Reshaping a nanobody surface against a histidine-rich helix

Some binding sites offer a single greasy pocket, and some offer a patch of one charge. The site considered here offers neither. The target is a YCII-related domain-containing protein from bacteria, and the surface in question mixes several kinds of chemistry within a small area. One helix presents a cluster of histidines, with a hydrophobic side chain and an acidic one nearby. Beside it lie a strand with exposed aromatic residues and a further segment that carries both acid and base. A binder must bury hydrophobic surface here without leaving the polar groups unsatisfied.

Target sequence: MEKLKLIWDFRGPDSEKIALHHEIHLKEYASAKGLNAPLTGVESQSEDFALAYLVVDKDAMKPVRDDLKPHRGQLFT

The binder is a nanobody, a single antibody domain that makes contact mainly through three loops, CDR1, CDR2 and CDR3. Residues are numbered sequentially along each chain.

Starting nanobody: EVQLVESGGGLVQPGGSLRLSCAASGVTGDILFMGWFRQAPGKGREFVATHPSSKSFTRTNYADSVKGRFTISRDNAGNSVYLQMNSLRAEDTAVYYCLFVLTSPNPSRGNQLYWGQGTQVTVSS

A model of the two together, with the target as the first chain:
């Protein structure tokens, strides 16, 4: 079963705090939509760059992408 | 270039009210969300409230410590966000910063964070 990591990049001061806030929204969305085994997280890349992510099944990607408009996606392994 | 101007801070007694305003100029992309964070002396910035600008974020969010007392709103015609603060307490004393999170005009660059300069709120008898 292929999974995709949908990613939101945040750039600027306190980007990690904003990514963490966005992750809370991603968790609420995943629960409300009943997504299968969702995974969320935050990665701090530097002082001024962090990302939040949501991992979804490939067949759920399009509706989630249209709702949430992530910047990019990666295959999740 | 995006510039944010906060106003409405001041000194108020416990139980009082203040209304903060933040006007954005130079906005060239879509707004993902906007909101208010605050910073007390010696602490990091903490979340207060956010207002969605995307259909995918269908509700306003508040920190637990301010729920029922603070209300965030926005101007539909412009790039302004407001924070109505009621039933103020001493622990609400902080510098309040507005935040706009904008999508880049270049779709490959991600979201850009823009912070205001801050407005002081002091709650003291």
């Amino acid at each position: 079963m292929e999974k995709l990591k949908l990613i939101w990049d945040f750039r600027g001061p306190d980007s990690e705090k904003i990514a963490l806030h966005h992750e809370i929204h991603l968790k609420e969305y995943a629960s409300a939509k009943g997504l299968n085994a969702p995974l969320t997280g935050v990665e701090s890349q530097s002082e001024d760059f962090a990302l939040a992510y949501l991992v979804v099944d490939k067949d759920a990607m399009k509706p989630v992408r249209d709702d949430l408009k992530p910047h990019r996606g990666q295959l999740f392994t | 270039e995006v510039q944010l101007v906060e106003s409405g801070g001041g000194l108020v007694q416990p139980g009082g009210s203040l209304r903060l305003s933040c006007a954005a100029s130079g906005v060239t992309g879509d707004i993902l969300f906007m909101g208010w964070f605050r910073q007390a002396p010696g602490k990091g910035r903490e979340f207060v409230a956010t207002h969605p600008s995307s259909k995918s974020f269908t509700r306003t969010n508040y920190a637990d410590s301010v729920k029922g007392r603070f209300t965030i709103s926005r101007d539909n015609a412009g790039n302004s966000v407001y924070l109505q603060m009621n039933s103020l307490r001493a622990e609400d004393t902080a510098v309040y910063y507005c935040l706009f999170v904008l999508t880049s005009p270049n779709p490959s660059r991600g979201n850009q964070l823009y912070w205001g300069q801050g407005t002081q709120v002091t709650v003291s008898s």

The structures and the effects on binding described below are all computed; plausible as they may be, none has been measured. Each candidate is compared with the parent, the best design so far.

The first candidate carries N111V, in CDR3. As for N111V, the binder is predicted to end up binding much worse, and the parent stays. In the parent, Asn111 pairs backbone to backbone with the target's Asp9 and Arg11, packs against Phe10 and His71, and hydrogen-bonds to His71 through both its backbone and its side chain. With valine the model finds no placement it can trust, so the new contacts cannot be read. A likely factor is that valine's side chain cannot form hydrogen bonds.

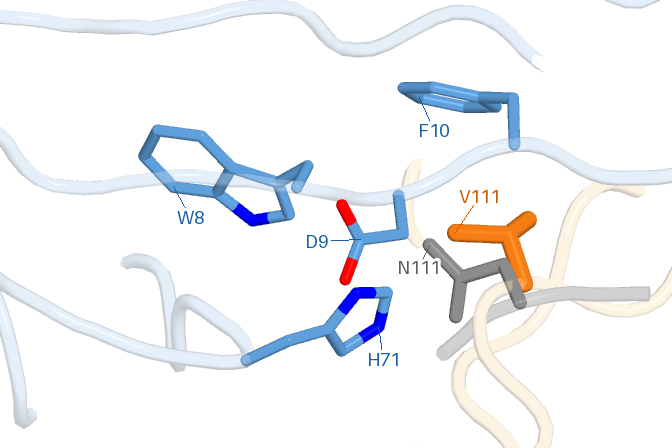
N111V in close-up, with the old asparagine in gray, the new valine in orange, and the target's Trp8, Asp9, Phe10 and His71 in blue. The close-ups each come from a single predicted structure, whose polar contacts are dashed; some don't hold up in repeat predictions, and the text doesn't count them.

The next candidate puts a different residue at the same position, N111P. Looking at N111P, the predicted binding verdict is unfavorable, and the parent is kept. The contacts at stake are those just described, and again the model gives no dependable pose for the new residue. Proline lacks both the side-chain amide of asparagine and the backbone N–H that other residues can offer, which may explain the loss in this parent.

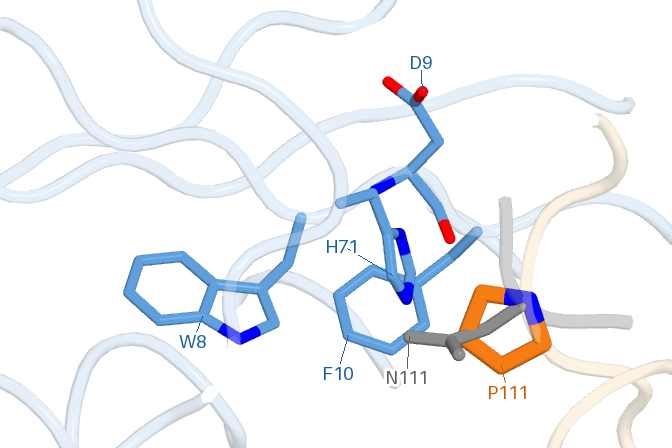
N111P in close-up, with the target's Trp8, Asp9, Phe10 and His71.

Attention moves to CDR2 with P52F. Assuming the binder acquires P52F, its complex with the target is predicted to be far more stable, and this candidate becomes the new parent. Pro52 has no lasting contact with the target, whereas Phe52 packs against the target's His22, His25 and Leu68. Elsewhere, the binder's Asp30 gains a salt bridge to Lys69, and Leu32 now packs on Trp8 and His22. In exchange, Phe33 and Thr50 stop packing on His21, and the side chain of Ser56 loses its hydrogen bond to the backbone of Asp67. The gain probably owes much to a large aromatic ring covering surface that proline left bare.

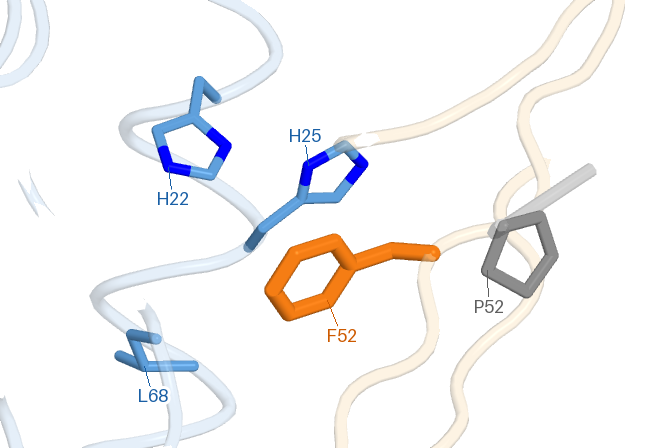
P52F in close-up, with the target's His22, His25 and Leu68.

The following candidate pairs T50S in CDR2 with N106F in CDR3. Curator note — with T50S+N106F in place, the binder plausibly binds the target about as well as before, by prediction only, and the parent is retained. Thr50 hydrogen-bonds to the target's His25; Ser50 instead hydrogen-bonds to His21 and packs on it. Position 106 has no steady contact with either residue, and Phe37 in the framework gives up its packing on His21. Serine keeps threonine's hydroxyl, which may be why one histidine can stand in for the other.

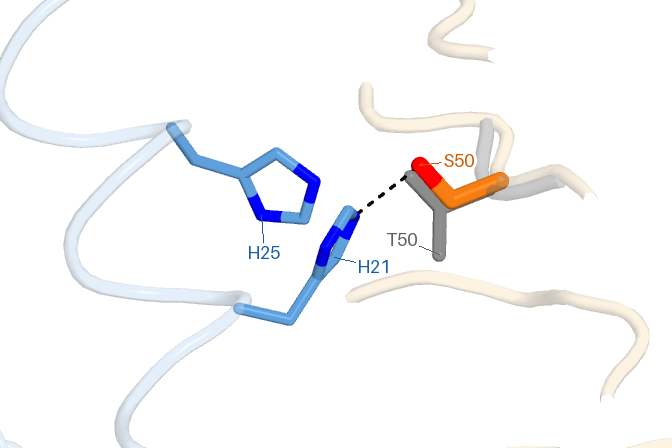
T50S in close-up, with the target's His21 and His25.

Another pair joins S56T in CDR2 to N106D in CDR3. As for S56T+N106D, the binder is expected to bind about as well as before, so the parent does not change. Ser56 hydrogen-bonds to the target's Lys33 and Asp67 through both backbone and side chain. Thr56 keeps all of these bonds and adds packing on Asp67, while residue 106 still touches nothing steadily. The shared hydroxyl plausibly accounts for the similar result.

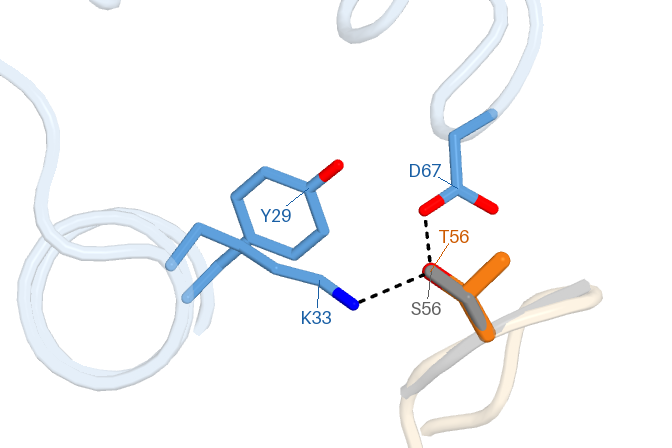
S56T in close-up, with the target's Tyr29, Lys33 and Asp67.

Next come S54A in CDR2 and R109Y in CDR3. Looking at S54A+R109Y, the predicted binding verdict is neutral, and the parent remains. Ser54 hydrogen-bonds to the target's Asp67 and packs on it, but Ala54 only grazes Asp67 and Leu68. Arg109 gives up a backbone hydrogen bond to Arg11, and Tyr109 makes only slight contact there. Lys55 and Ser56 also lose hydrogen bonds to Asp67. So many losses would suggest a weaker complex, and the contacts do not explain why the prediction holds steady.

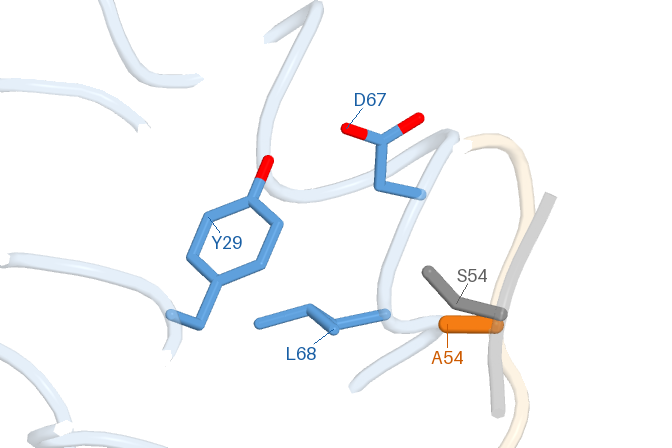
S54A in close-up, with the target's Tyr29, Asp67 and Leu68.

The next candidate combines F52Y with R59N, both in CDR2. Assuming the binder acquires F52Y+R59N, the complex is predicted to be far less stable, and the parent stands. Tyr52 still packs on the target's His22 and His25 but no longer on Leu68. Arg59 packs on Glu28; Asn59 hydrogen-bonds to Glu28 and His25 and packs on the latter. Meanwhile Phe33 loses its packing on His22 and His25, and Phe37 loses His21. Asparagine also lacks the positive charge that suits Glu28, which may contribute, though the pair does not show which substitution does the harm.

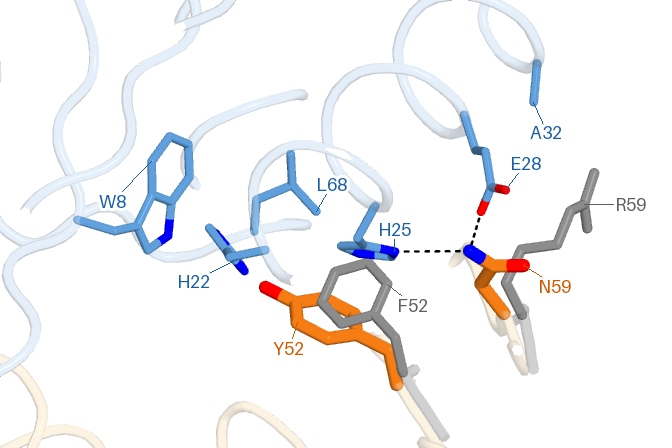
F52Y and R59N in close-up, with the target's Trp8, His22, His25, Glu28, Ala32 and Leu68.

N111P now returns, this time alongside S54T. Curator note — with S54T+N111P in place, the binder plausibly binds the target better, according to the model, and this candidate becomes the parent. Thr54 keeps serine's hydrogen bond to the target's Asp67 and its packing there. Asn111 gives up its backbone pairing with Asp9 and Arg11 and its side-chain bond to the backbone of Asp9, while Pro111 packs on Trp8 and Phe10. Thr50 gains packing on His25; Leu32 loses Trp8, Phe33 loses Ile18, and Lys55 loses a backbone hydrogen bond to Asp67. Nonpolar proline plausibly suits the two aromatic residues. Yet the same substitution alone was predicted to be harmful in the starting design, so either the changed parent or S54T may matter, and nothing here separates them.

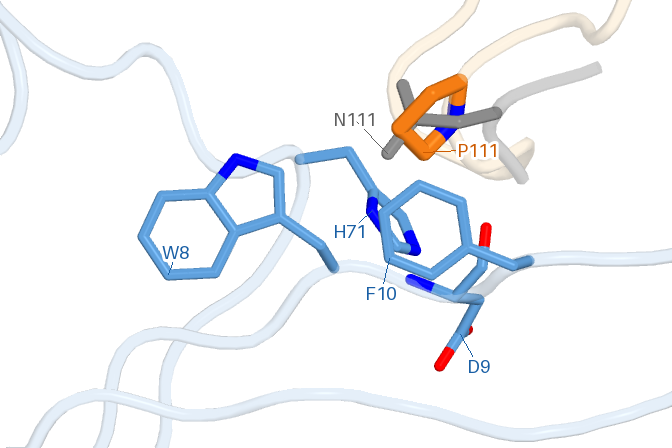
N111P in close-up, with the target's Trp8, Asp9, Phe10 and His71.

F33L in CDR1 is then joined to T54Q in CDR2. As for F33L+T54Q, the binder is predicted to end up binding much worse, and the parent is kept. Phe33 packs on the target's His22 and His25, whereas Leu33 merely brushes Ile18 and His25. Gln54 trades the hydrogen bond and packing at Asp67 for packing on Leu68. Thr50 also loses His25, and the side chain of Ser56 loses its bonds to Lys33 and Asp67. Leucine has no aromatic ring to set against the histidines, a plausible part of the cost, but the two effects cannot be divided.

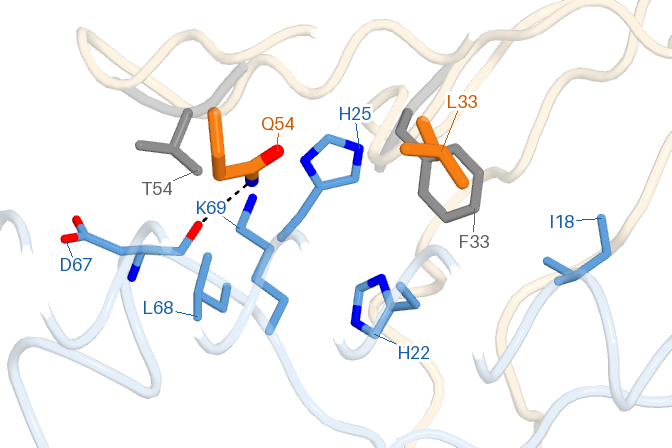
F33L and T54Q in close-up, with the target's Ile18, His22, His25, Asp67, Leu68 and Lys69.

The next pair is G29F in CDR1 and T103I in CDR3. Looking at G29F+T103I, the predicted binding verdict is favorable, and the candidate becomes the parent. Neither Gly29 nor Phe29 holds a steady contact with the target, and both Thr103 and Ile103 pack on its Lys69. Isoleucine may bury a little more nonpolar surface there, but the listed contacts hardly change and do not really explain the gain.

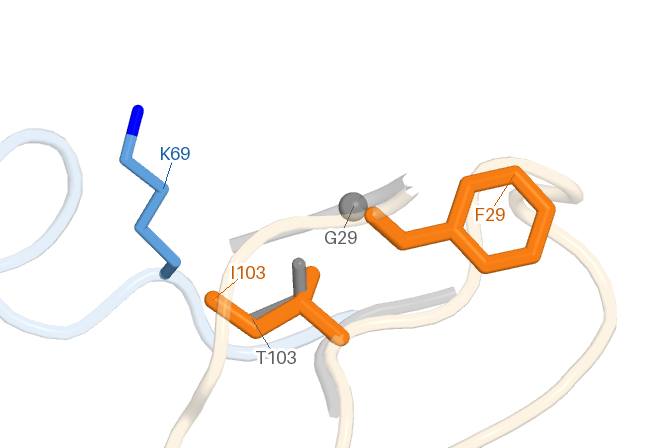
G29F and T103I in close-up, with the target's Lys69.

S56R in CDR2 comes next, together with G110I in CDR3. Assuming the binder acquires S56R+G110I, the complex is predicted to be far less stable, and the parent stays. Ser56 bonds to the target's Lys33 through its backbone and to Lys33 and Asp67 through its side chain; Arg56 keeps only the backbone bond. Gly110 lightly touches Asp9 and His71, and Ile110 has no steady contact. Pro111 loses both Trp8 and Phe10, while Leu32 gains Trp8, Phe37 gains His21 and Pro107 gains His71. Placing arginine near Lys33 brings like charges together, a possible penalty, though G110I may share the blame.

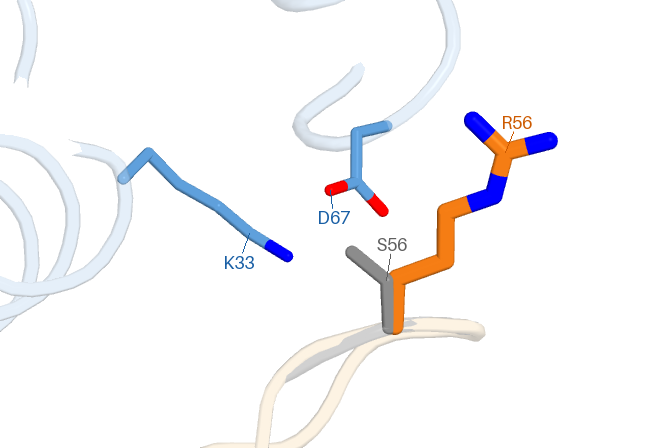
S56R in close-up, with the target's Lys33 and Asp67.

F52Y now appears by itself. Curator note — with F52Y in place, the binder plausibly binds the target worse, by prediction, and the parent is unchanged. Tyr52 packs on the same target residues as Phe52, namely His22, His25 and Leu68, but neighboring Thr54 loses its hydrogen bond to Asp67. The added hydroxyl makes the ring more polar beside Leu68, which may be unwelcome. Here the drop belongs to this one substitution.

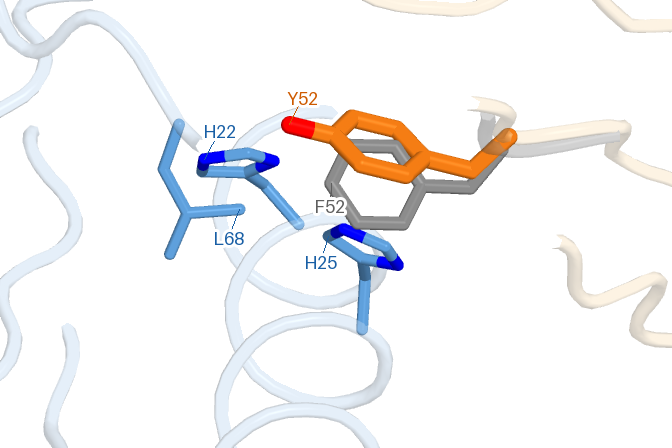
F52Y in close-up, with the target's His22, His25 and Leu68.

F33H and T54V are tried together. As for F33H+T54V, the binder is predicted to end up binding worse, and the parent holds. Phe33 packs on the target's Phe10, His22 and His25; His33 keeps the two histidines, adds a hydrogen bond to His22 and loses Phe10. Val54 packs on Leu68 but gives up threonine's bond to Asp67. Phe37 shifts from Ile18 to Lys17, Lys55 gains packing on Asp67, Leu32 loses Phe10 and Thr50 loses His25. Valine resembles threonine in size but has no hydroxyl, which may account for part of the decline.

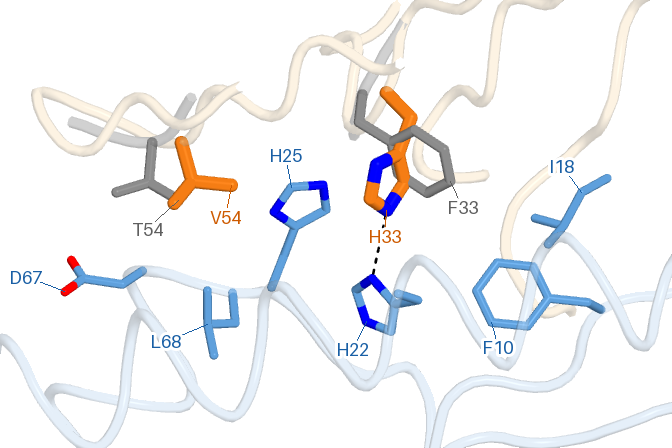
F33H and T54V in close-up, with the target's Phe10, Ile18, His22, His25, Asp67 and Leu68.

Next, F52L is combined with R59I. Looking at F52L+R59I, the predicted binding verdict is unfavorable, and the parent remains. Leu52 packs on the target's His25 alone, having lost His22 and Leu68. Arg59 only skims Glu28 and Ala32, while Ile59 packs on Glu28. Leu32 also loses Phe10. Leucine's smaller, nonaromatic side chain probably covers less of the site, though R59I may contribute.

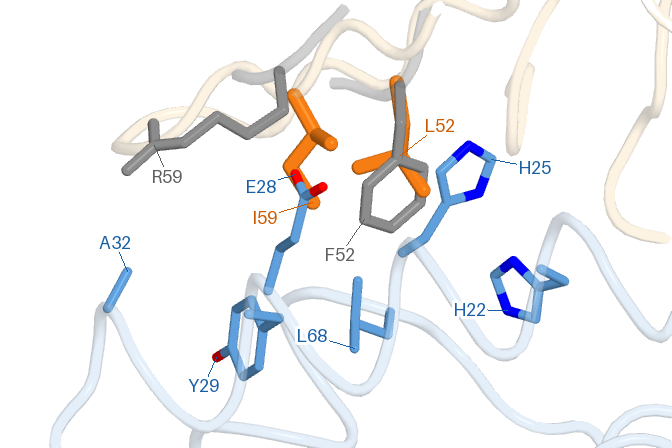
F52L and R59I in close-up, with the target's His22, His25, Glu28, Tyr29, Ala32 and Leu68.

R109S alters CDR3 alone. Assuming the binder acquires R109S, the complex is expected to be about as stable as before, and the parent is retained. Arginine and serine alike make only glancing contact with the target's His71, so there is probably little to lose.

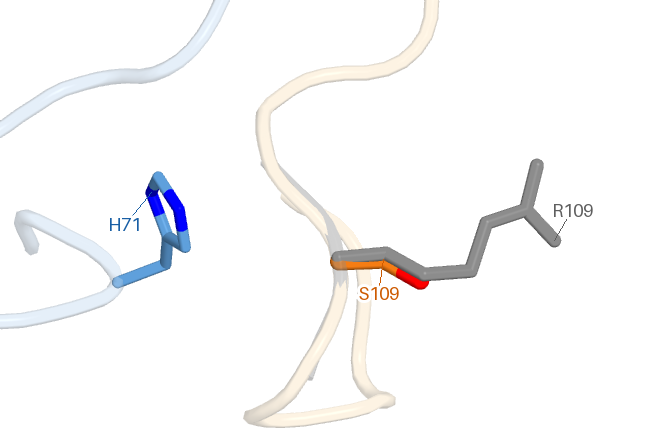
R109S in close-up, with the target's His71.

The last candidate joins T54Y in CDR2 to L113P in CDR3. Curator note — with T54Y+L113P in place, the binder plausibly binds the target worse, again by prediction, and the parent stands. Tyr54 packs on the target's Tyr29, Lys33, Asp67 and Leu68 but loses threonine's hydrogen bond to Asp67. Residue 113 packs on Ile18 either way. Lys55 gains a salt bridge to Asp67, while Phe52 loses His22, Arg45 loses a backbone bond to Lys17, and Phe37 exchanges Ile18 for Lys17. Tyrosine's bulk may disturb its neighbors, but the pair leaves this unsettled.

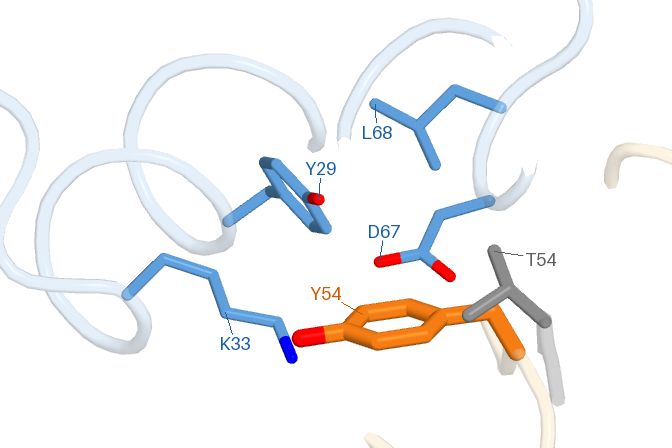
T54Y in close-up, with the target's Tyr29, Lys33, Asp67 and Leu68.

The overall best is therefore the parent that carries G29F+P52F+S54T+T103I+N111P, predicted to bind far better than the starting nanobody.

Final nanobody: EVQLVESGGGLVQPGGSLRLSCAASGVTFDILFMGWFRQAPGKGREFVATHFSTKSFTRTNYADSVKGRFTISRDNAGNSVYLQMNSLRAEDTAVYYCLFVLISPNPSRGPQLYWGQGTQVTVSS

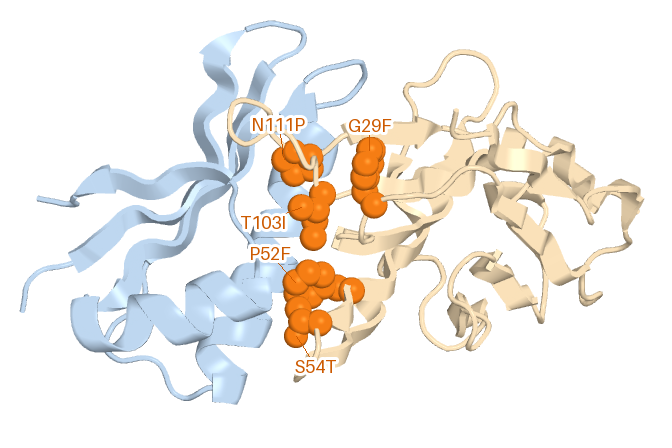
The whole final complex, with the target in pale blue, the binder in pale orange, and the side chains that differ from the start as orange spheres.

What, then, does this target want from a binder? The predictions favor an aromatic, nonpolar side chain at position 52, set against His22, His25 and Leu68. Phenylalanine brings the largest gain made by a single substitution, tyrosine alone is worse, and leucine is worse in a pair. Phenylalanine also seems best kept at 33, since leucine and histidine both accompany losses, though never alone. At 54, a small side chain with a hydroxyl suits Asp67. Glutamine, valine and tyrosine all appear in weaker pairs, yet alanine is tolerated in an earlier one, so the hydrogen bond is helpful rather than proven essential. At 56, serine or threonine fits between Lys33 and Asp67, and arginine is best avoided, with the caveat that it was tried only beside G110I. Arg59 is likewise worth keeping near Glu28, on paired evidence alone.

Position 111 depends on context: asparagine serves the starting design, while proline against Trp8 and Phe10 is favored only in the later parent together with S54T. Isoleucine at 103 and phenylalanine at 29 arrive as a favorable pair whose credit cannot be split. Positions 106 and 109 look permissive and offer little leverage. Around them, Phe47, Leu99 and Trp115 supply hydrophobic contacts and Arg45 a salt bridge to Asp14; none of these was varied, so their importance is inferred from the modelled contacts alone.